A binder at this site has to cover aromatic and aliphatic side chains lying close to charged ones, on a surface built from helices and short loops. Burying the greasy parts is favorable, but stripping water from the polar parts has a cost. The target is a nucleolar histone methyltransferase-related protein from Salix, possibly just one domain of it, and the binder is a nanobody. Every structure and binding outcome here comes from a predictive model, and none has been measured in an assay.

Target sequence: MHPHGPRSTGRRRKRLTRMDAAVDAMRSYGFSDGLTVSTVKGLLNVYGEEGWPFIEESSYKVLLEAILEDLEKEEQEKVNIF

Starting nanobody: QVQLQESGGGLVQAGGSLRLSCAVSGSSFIILIADWYRQAPGKQRELVASLNIAGDTNYADSVKGRFTITRDNAKNTVYLQMNSLKPEDTAVYYCHAILFLSDASEAPYDYWGQGTQVTVSS

Numbering runs sequentially along each chain, without an antibody numbering scheme. At the start, the binder's Leu32 and Ile33 in CDR1 and Asn52, Ile53 and Ala54 in CDR2 gather around the target's Tyr29, Gly30 and Phe31. The binder's Ile30, Leu32, Phe100 and Pro108 lie against a target helix bearing Leu64, Glu65 and Leu68, while the backbone of its Ala104 hydrogen-bonds to the target's Lys61. This design is the current lead, and each mutant is made from whichever design holds that place.

Carrying aspartate in place of both Ser105 and Glu106 in CDR3, the binder is predicted to bind much like the current lead, which stays. Both original residues only graze the target's Lys61. Asp106 does the same and Asp105 brushes the target's Ser58, so the extra negative charge finds no firm partner.

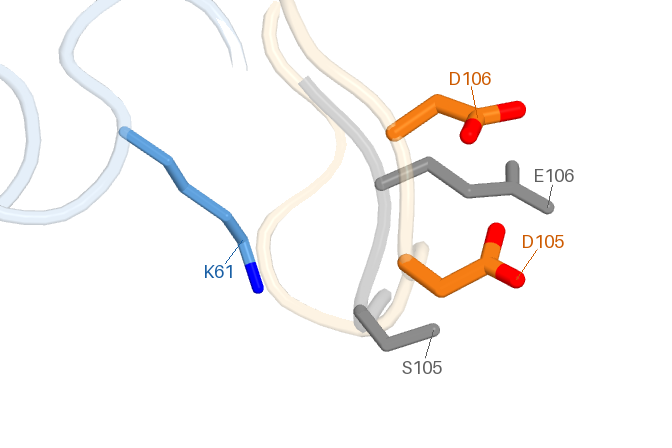
Aspartates at binder positions 105 and 106 near the target's Lys61, with old side chains gray, new ones orange and target residues blue. Only one of the repeated predictions is pictured each time, with dashes for its possible hydrogen bonds; the text counts only contacts that most of the models share.

Glycine in place of Ala54 in CDR2 likely makes the nanobody a tighter binder. The alanine rests on the target's Gly30, whereas the glycine forms a backbone-to-backbone hydrogen bond with the target's Tyr29. The binder's Asn52 also gains a hydrogen bond to the backbone of the target's Ser28, and its Ile53 settles against Tyr29. Losing the methyl group seems to let the main chains approach more closely. This mutant becomes the current lead.

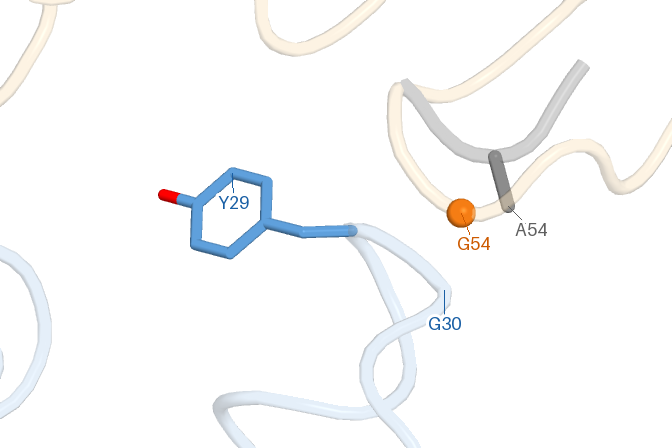
Glycine in place of Ala54, with the target's Tyr29 and Gly30.

In our computational screen, tyrosine in place of Gly54 with asparagine in place of Asp56 is predicted to weaken binding greatly. The model cannot place this mutant reliably. A large ring where the backbone meets the target's Tyr29 is the natural suspect, since Asp56 only skims the target's Gly30, but the changes are not separated.

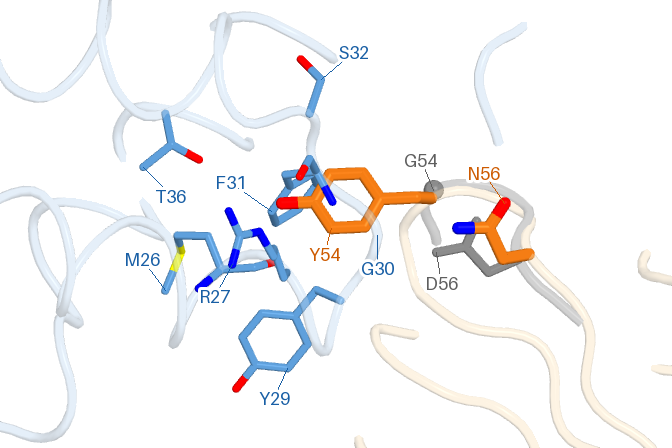
Tyr54 and Asn56 laid onto the earlier pose, by the target's Met26, Arg27, Tyr29 to Ser32, and Thr36.

With threonine in place of Ile98 and glycine in place of Ala104, both in CDR3, the binder is expected to bind better than the current lead. Position 98 has no lasting target contact in either form, and position 104 only brushes the target's Lys61 before and after. The binder's Ala107 newly leans on the target's Ser58, which may reflect a loop adjustment, though neither change can be credited alone. Both are carried forward.

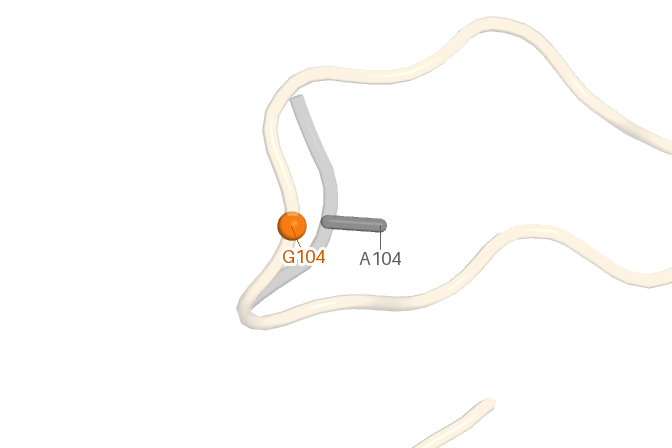
Glycine in place of Ala104, with no target residue close enough to draw.

Isoleucine in place of Ser105 likely makes the nanobody a looser binder, and it is set aside. Either residue just grazes the target's Lys61, so the contacts do not explain the loss. A greasy side chain with nothing to bury against may suit this loop poorly.

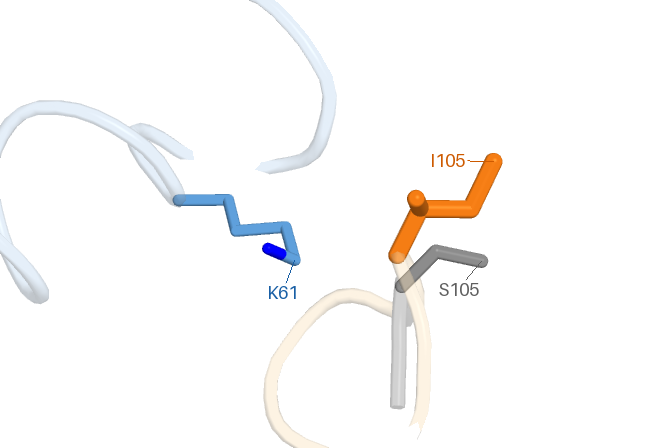
Isoleucine in place of Ser105, near the target's Lys61.

Glutamine in place of Asn52 together with tyrosine in place of Ser105 is predicted to weaken binding sharply. No trustworthy complex emerges. In the current lead, Asn52 bonds to the target's Ser28 backbone and lies against its Tyr29. An extra methylene could carry the amide out of position, although the tyrosine may also contribute.

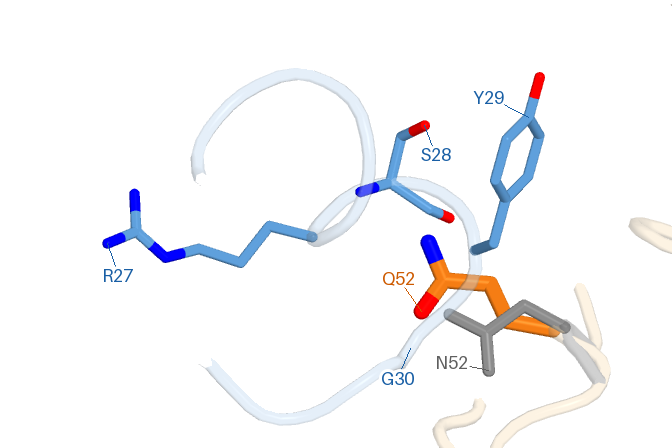
Glutamine in place of Asn52, laid onto the earlier pose beside the target's Arg27 to Gly30.

Carrying tyrosine in place of Ile33 and glutamine in place of Glu106, the binder is modelled as binding far worse, with no dependable pose. Ile33 sits against the target's Tyr29, where a second ring may not fit. Glu106 is only at the fringe of the target's Lys61, but losing its charge could matter too.

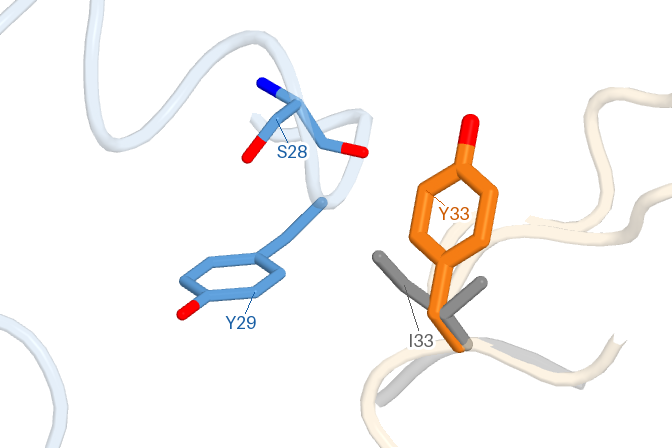
Tyrosine in place of Ile33, laid onto the earlier pose beside the target's Ser28 and Tyr29.

Methionine in place of Phe100 in CDR3 likely loosens binding. The phenyl ring spans the target's Lys61, Leu64, Glu65 and Leu68, while methionine no longer reaches Leu68. The pose shifts: the binder's Ile53 loses its backbone bond to the target's Tyr29 and its Pro108 leaves Leu64, despite a new backbone bond from its Ser105 to the target's Ser58. A broad, rigid ring appears to seat the nanobody better than a flexible chain, and phenylalanine stays.

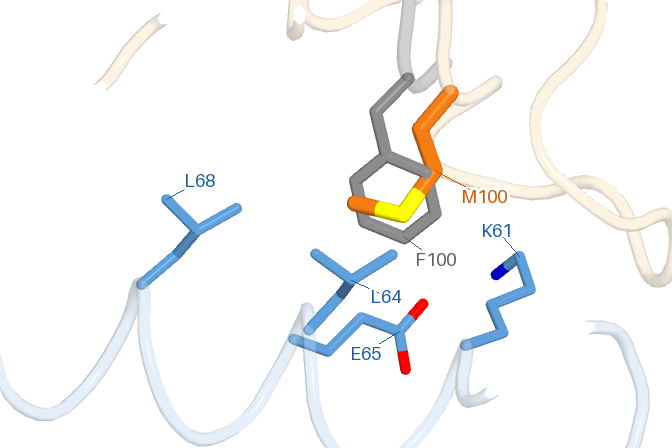
Methionine in place of Phe100, with the target's Lys61, Leu64, Glu65 and Leu68.

In our screen, threonine in place of Asp56 in CDR2 is predicted to weaken binding. The aspartate's faint touch on the target's Gly30 disappears, which hardly accounts for the result. Aspartate is retained, and its role may lie in the loop's shape or charge.

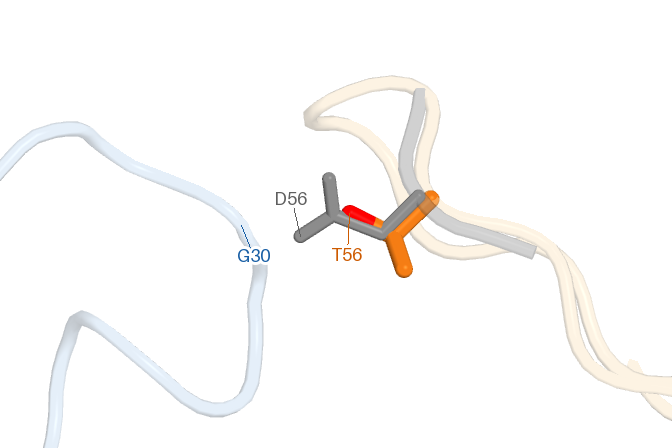
Threonine in place of Asp56, near the target's Gly30.

With methionine in place of Leu32 and arginine in place of Ala107, the binder is expected to bind far worse, and its position becomes uncertain. Leu32 bridges the target's Tyr29 and Leu64, and Ala107 rests on the target's Ser58. Methionine could blur that hydrophobic fit, or arginine could bring bulk and positive charge too near the target's Lys61.

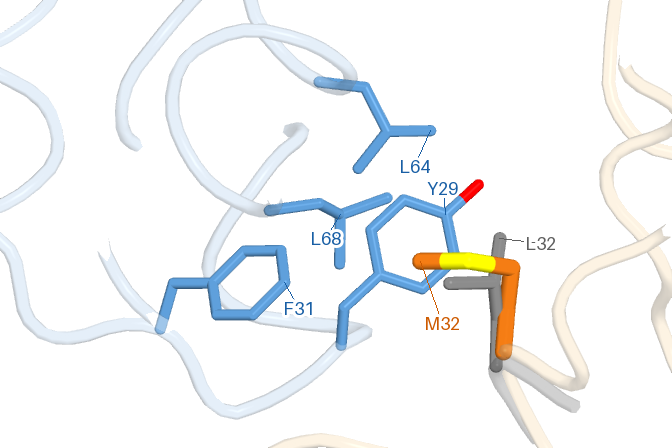
Methionine in place of Leu32, with the target's Tyr29, Phe31, Leu64 and Leu68.

Aspartate in place of Gly54 likely makes the nanobody a much looser binder. The backbone bond to the target's Tyr29 gives way to glancing contacts with the target's Gly30, Ser32 and Leu71, and the pose shifts. The binder's Asn52 trades the target's Ser28 and Tyr29 for a bond to the Gly30 backbone, while its Leu32 moves from the target's Leu64 to Phe31. This single change suggests that the original fit leaves no room for such a side chain.

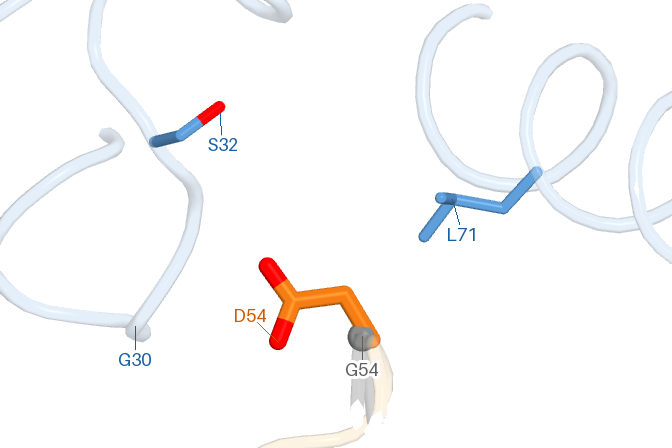
Aspartate in place of Gly54, with the old binder laid onto the new pose and the target's Gly30, Ser32 and Leu71.

Glutamate in place of Phe100 is predicted to weaken binding severely, leaving no convincing pose. In the old arrangement, a carboxylate would replace the ring against the target's Leu64 and Leu68, right beside its Glu65. Lost hydrophobic burial and charge repulsion are both plausible penalties.

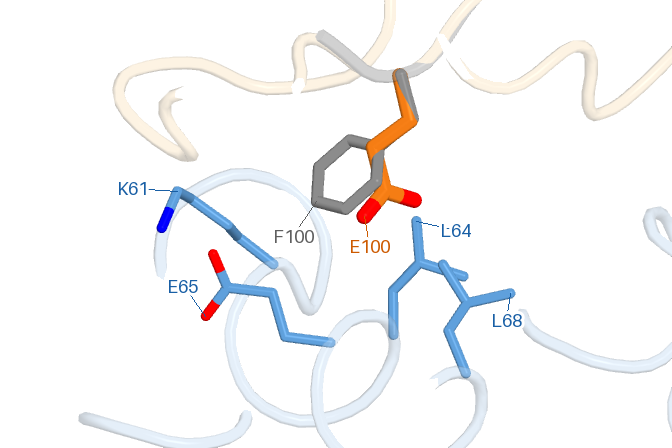
Glutamate in place of Phe100, laid onto the earlier pose by the target's Lys61, Leu64, Glu65 and Leu68.

Carrying threonine in place of Ile33 and tryptophan in place of Asn52, the binder is computed to bind far worse. The model again fails to settle on a complex. Both original residues press on the target's Tyr29. Threonine offers it less hydrophobic surface, and the bulky indole is unlikely to reproduce asparagine's bond to the target's Ser28, so either could be responsible.

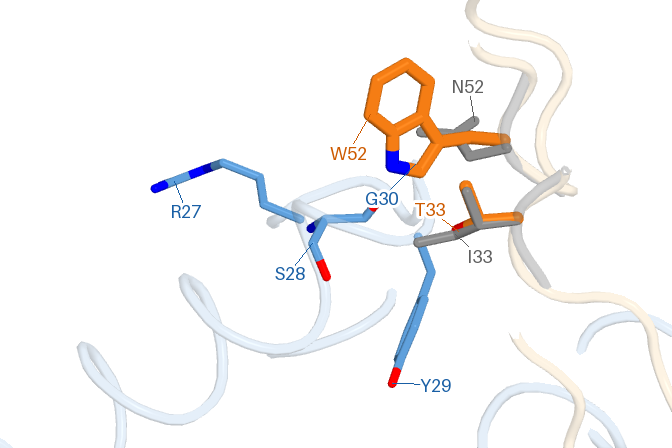
Thr33 and Trp52 laid onto the earlier pose, beside the target's Arg27 to Gly30.

Threonine in place of both Ile30 in CDR1 and Pro108 in CDR3 likely makes the nanobody a much tighter binder. Ile30 by now only skims the target's Leu68, whereas Thr30 sits against it, joined by the binder's Leu32. Position 108 moves from the target's Leu64 to its Tyr29. The binder's Ala107 leaves the target's Ser58 for Lys61, which its Phe100 releases. A smaller residue at 30 and a freer backbone at 108 may allow closer seating, though their shares are unknown. This mutant is now the current lead.

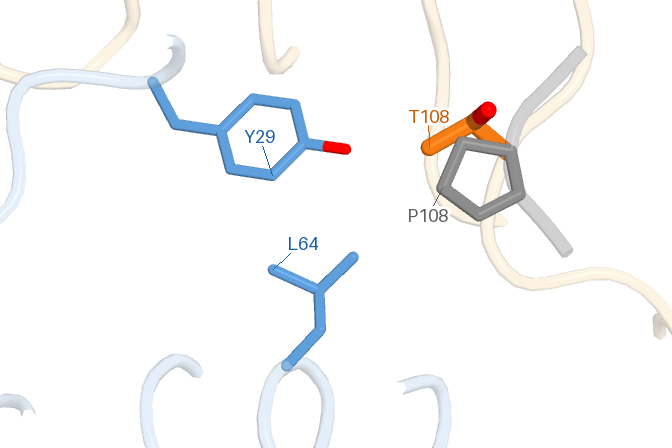
Threonine in place of Pro108, with the target's Tyr29 and Leu64.

In our screen, tyrosine in place of Glu106 is predicted to weaken binding greatly. The glutamate just brushes the target's Lys61, while the ring lies against the target's Glu65. That new contact appears to pull CDR3 out of place: the binder's Gly104 loses the backbone bond it makes to Lys61 in the current lead, its Ala107 leaves Lys61, and its Thr108 leaves the target's Tyr29.

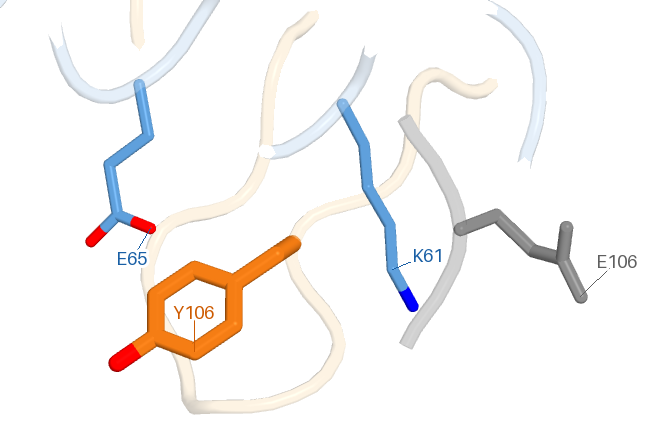
Tyrosine in place of Glu106, with the old binder laid onto the new pose and the target's Lys61 and Glu65.

With tryptophan in place of Thr30, the binder is expected to bind far worse. The indole keeps the target's Leu68 and extends to its Glu72, yet the same CDR3 contacts from Gly104, Ala107 and Thr108 vanish. The binder's Glu106 also ends up near the like-charged Glu65 of the target. Bulk at one edge evidently can disturb a different loop.

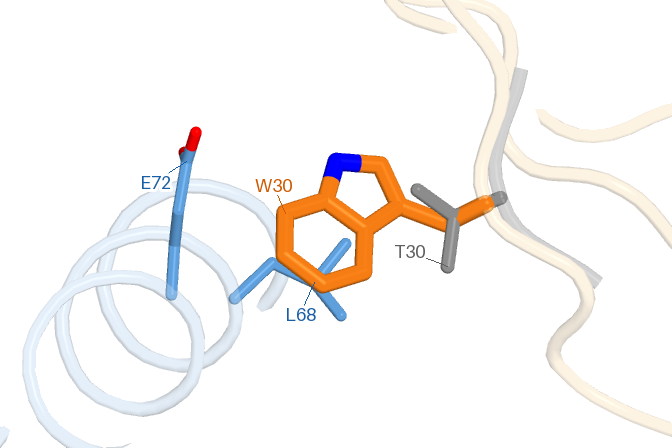
Tryptophan in place of Thr30, with the target's Leu68 and Glu72.

Glutamate in place of Ser105 likely makes the binder neither tighter nor looser, so serine remains. Serine grazes the target's Ser58 and Lys61, and glutamate only Lys61, without forming a salt bridge. As with aspartate earlier, this peripheral position seems to tolerate an acid without profiting from it.

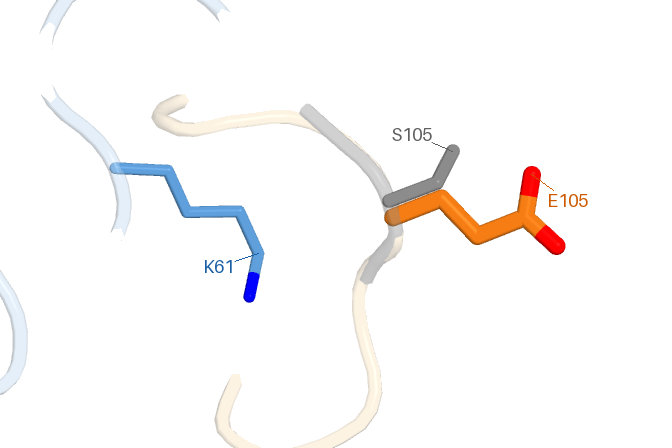
Glutamate in place of Ser105, near the target's Lys61.

Threonine in place of Ile53 with tyrosine in place of Gly54 is predicted to weaken binding drastically, and no reliable pose is found. Both original residues bond to the target's Tyr29 backbone, and Ile53 also covers the target's Tyr29 and Phe31. Threonine would thin that cover, while tyrosine would probably crowd the backbone pairing.

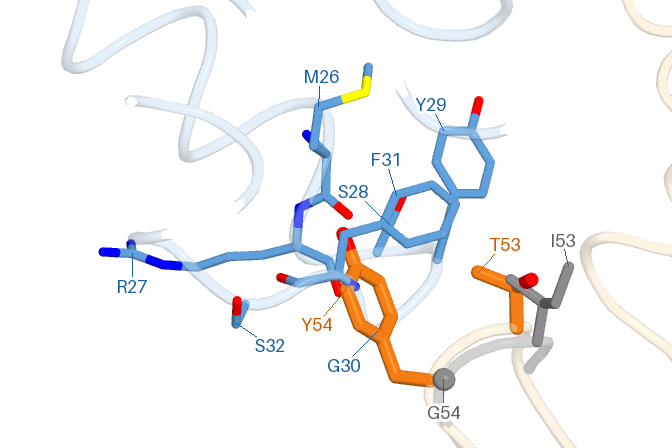
Thr53 and Tyr54 laid onto the earlier pose, by the target's Met26 to Ser32.

Carrying valine in place of Ile33 and alanine in place of Gly54, the binder is modelled as binding worse than the current lead. Valine still meets the target's Tyr29, but alanine gives up the backbone bond and rests on the target's Gly30. The binder's Asn52 loses its bond to the target's Ser28, and its Ile53 side chain leaves Tyr29. This mirrors the earlier glycine change in reverse, pointing to the methyl group, though valine may contribute.

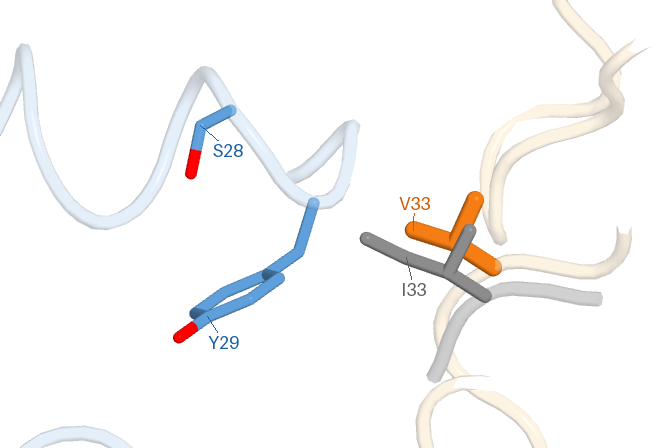
Valine in place of Ile33, with the target's Ser28 and Tyr29.

The best design overall therefore carries Thr30, Gly54, Thr98, Gly104 and Thr108. It is predicted to bind far better than the starting nanobody, with a confidently modelled interface.

Final nanobody: QVQLQESGGGLVQAGGSLRLSCAVSGSSFTILIADWYRQAPGKQRELVASLNIGGDTNYADSVKGRFTITRDNAKNTVYLQMNSLKPEDTAVYYCHATLFLSDGSEATYDYWGQGTQVTVSS

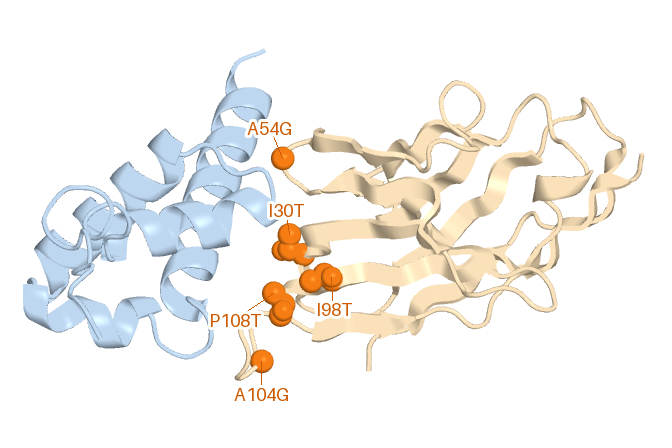
The final complex, with the target pale blue, the binder pale orange and side chains that differ from the start as orange spheres.

The predictions favor a binder that closely surrounds the target's Tyr29. Its aliphatic Leu32, Ile33 and Ile53, together with Thr108, cover the ring, while the backbones of Ile53 and Gly54 pair with the target's main chain and Asn52 bonds to the target's Ser28. Glycine is preferred at binder position 54, and the evidence for keeping positions 32, 33, 52 and 53 as they are comes only from combined changes.

On the target helix bearing Leu64 and Leu68, the models favor an aromatic ring at binder position 100, supported by Leu32 and a compact Thr30. Small residues at binder positions 104 and 107 lie against the target's Lys61, Asp56 is worth keeping, and position 105 accepts serine or an acid. They disfavor any of the side chains tried at 54, a charge or flexible chain at 100, isoleucine at 105, and large rings at 30 or 106, which gain local contacts at the expense of the wider fit.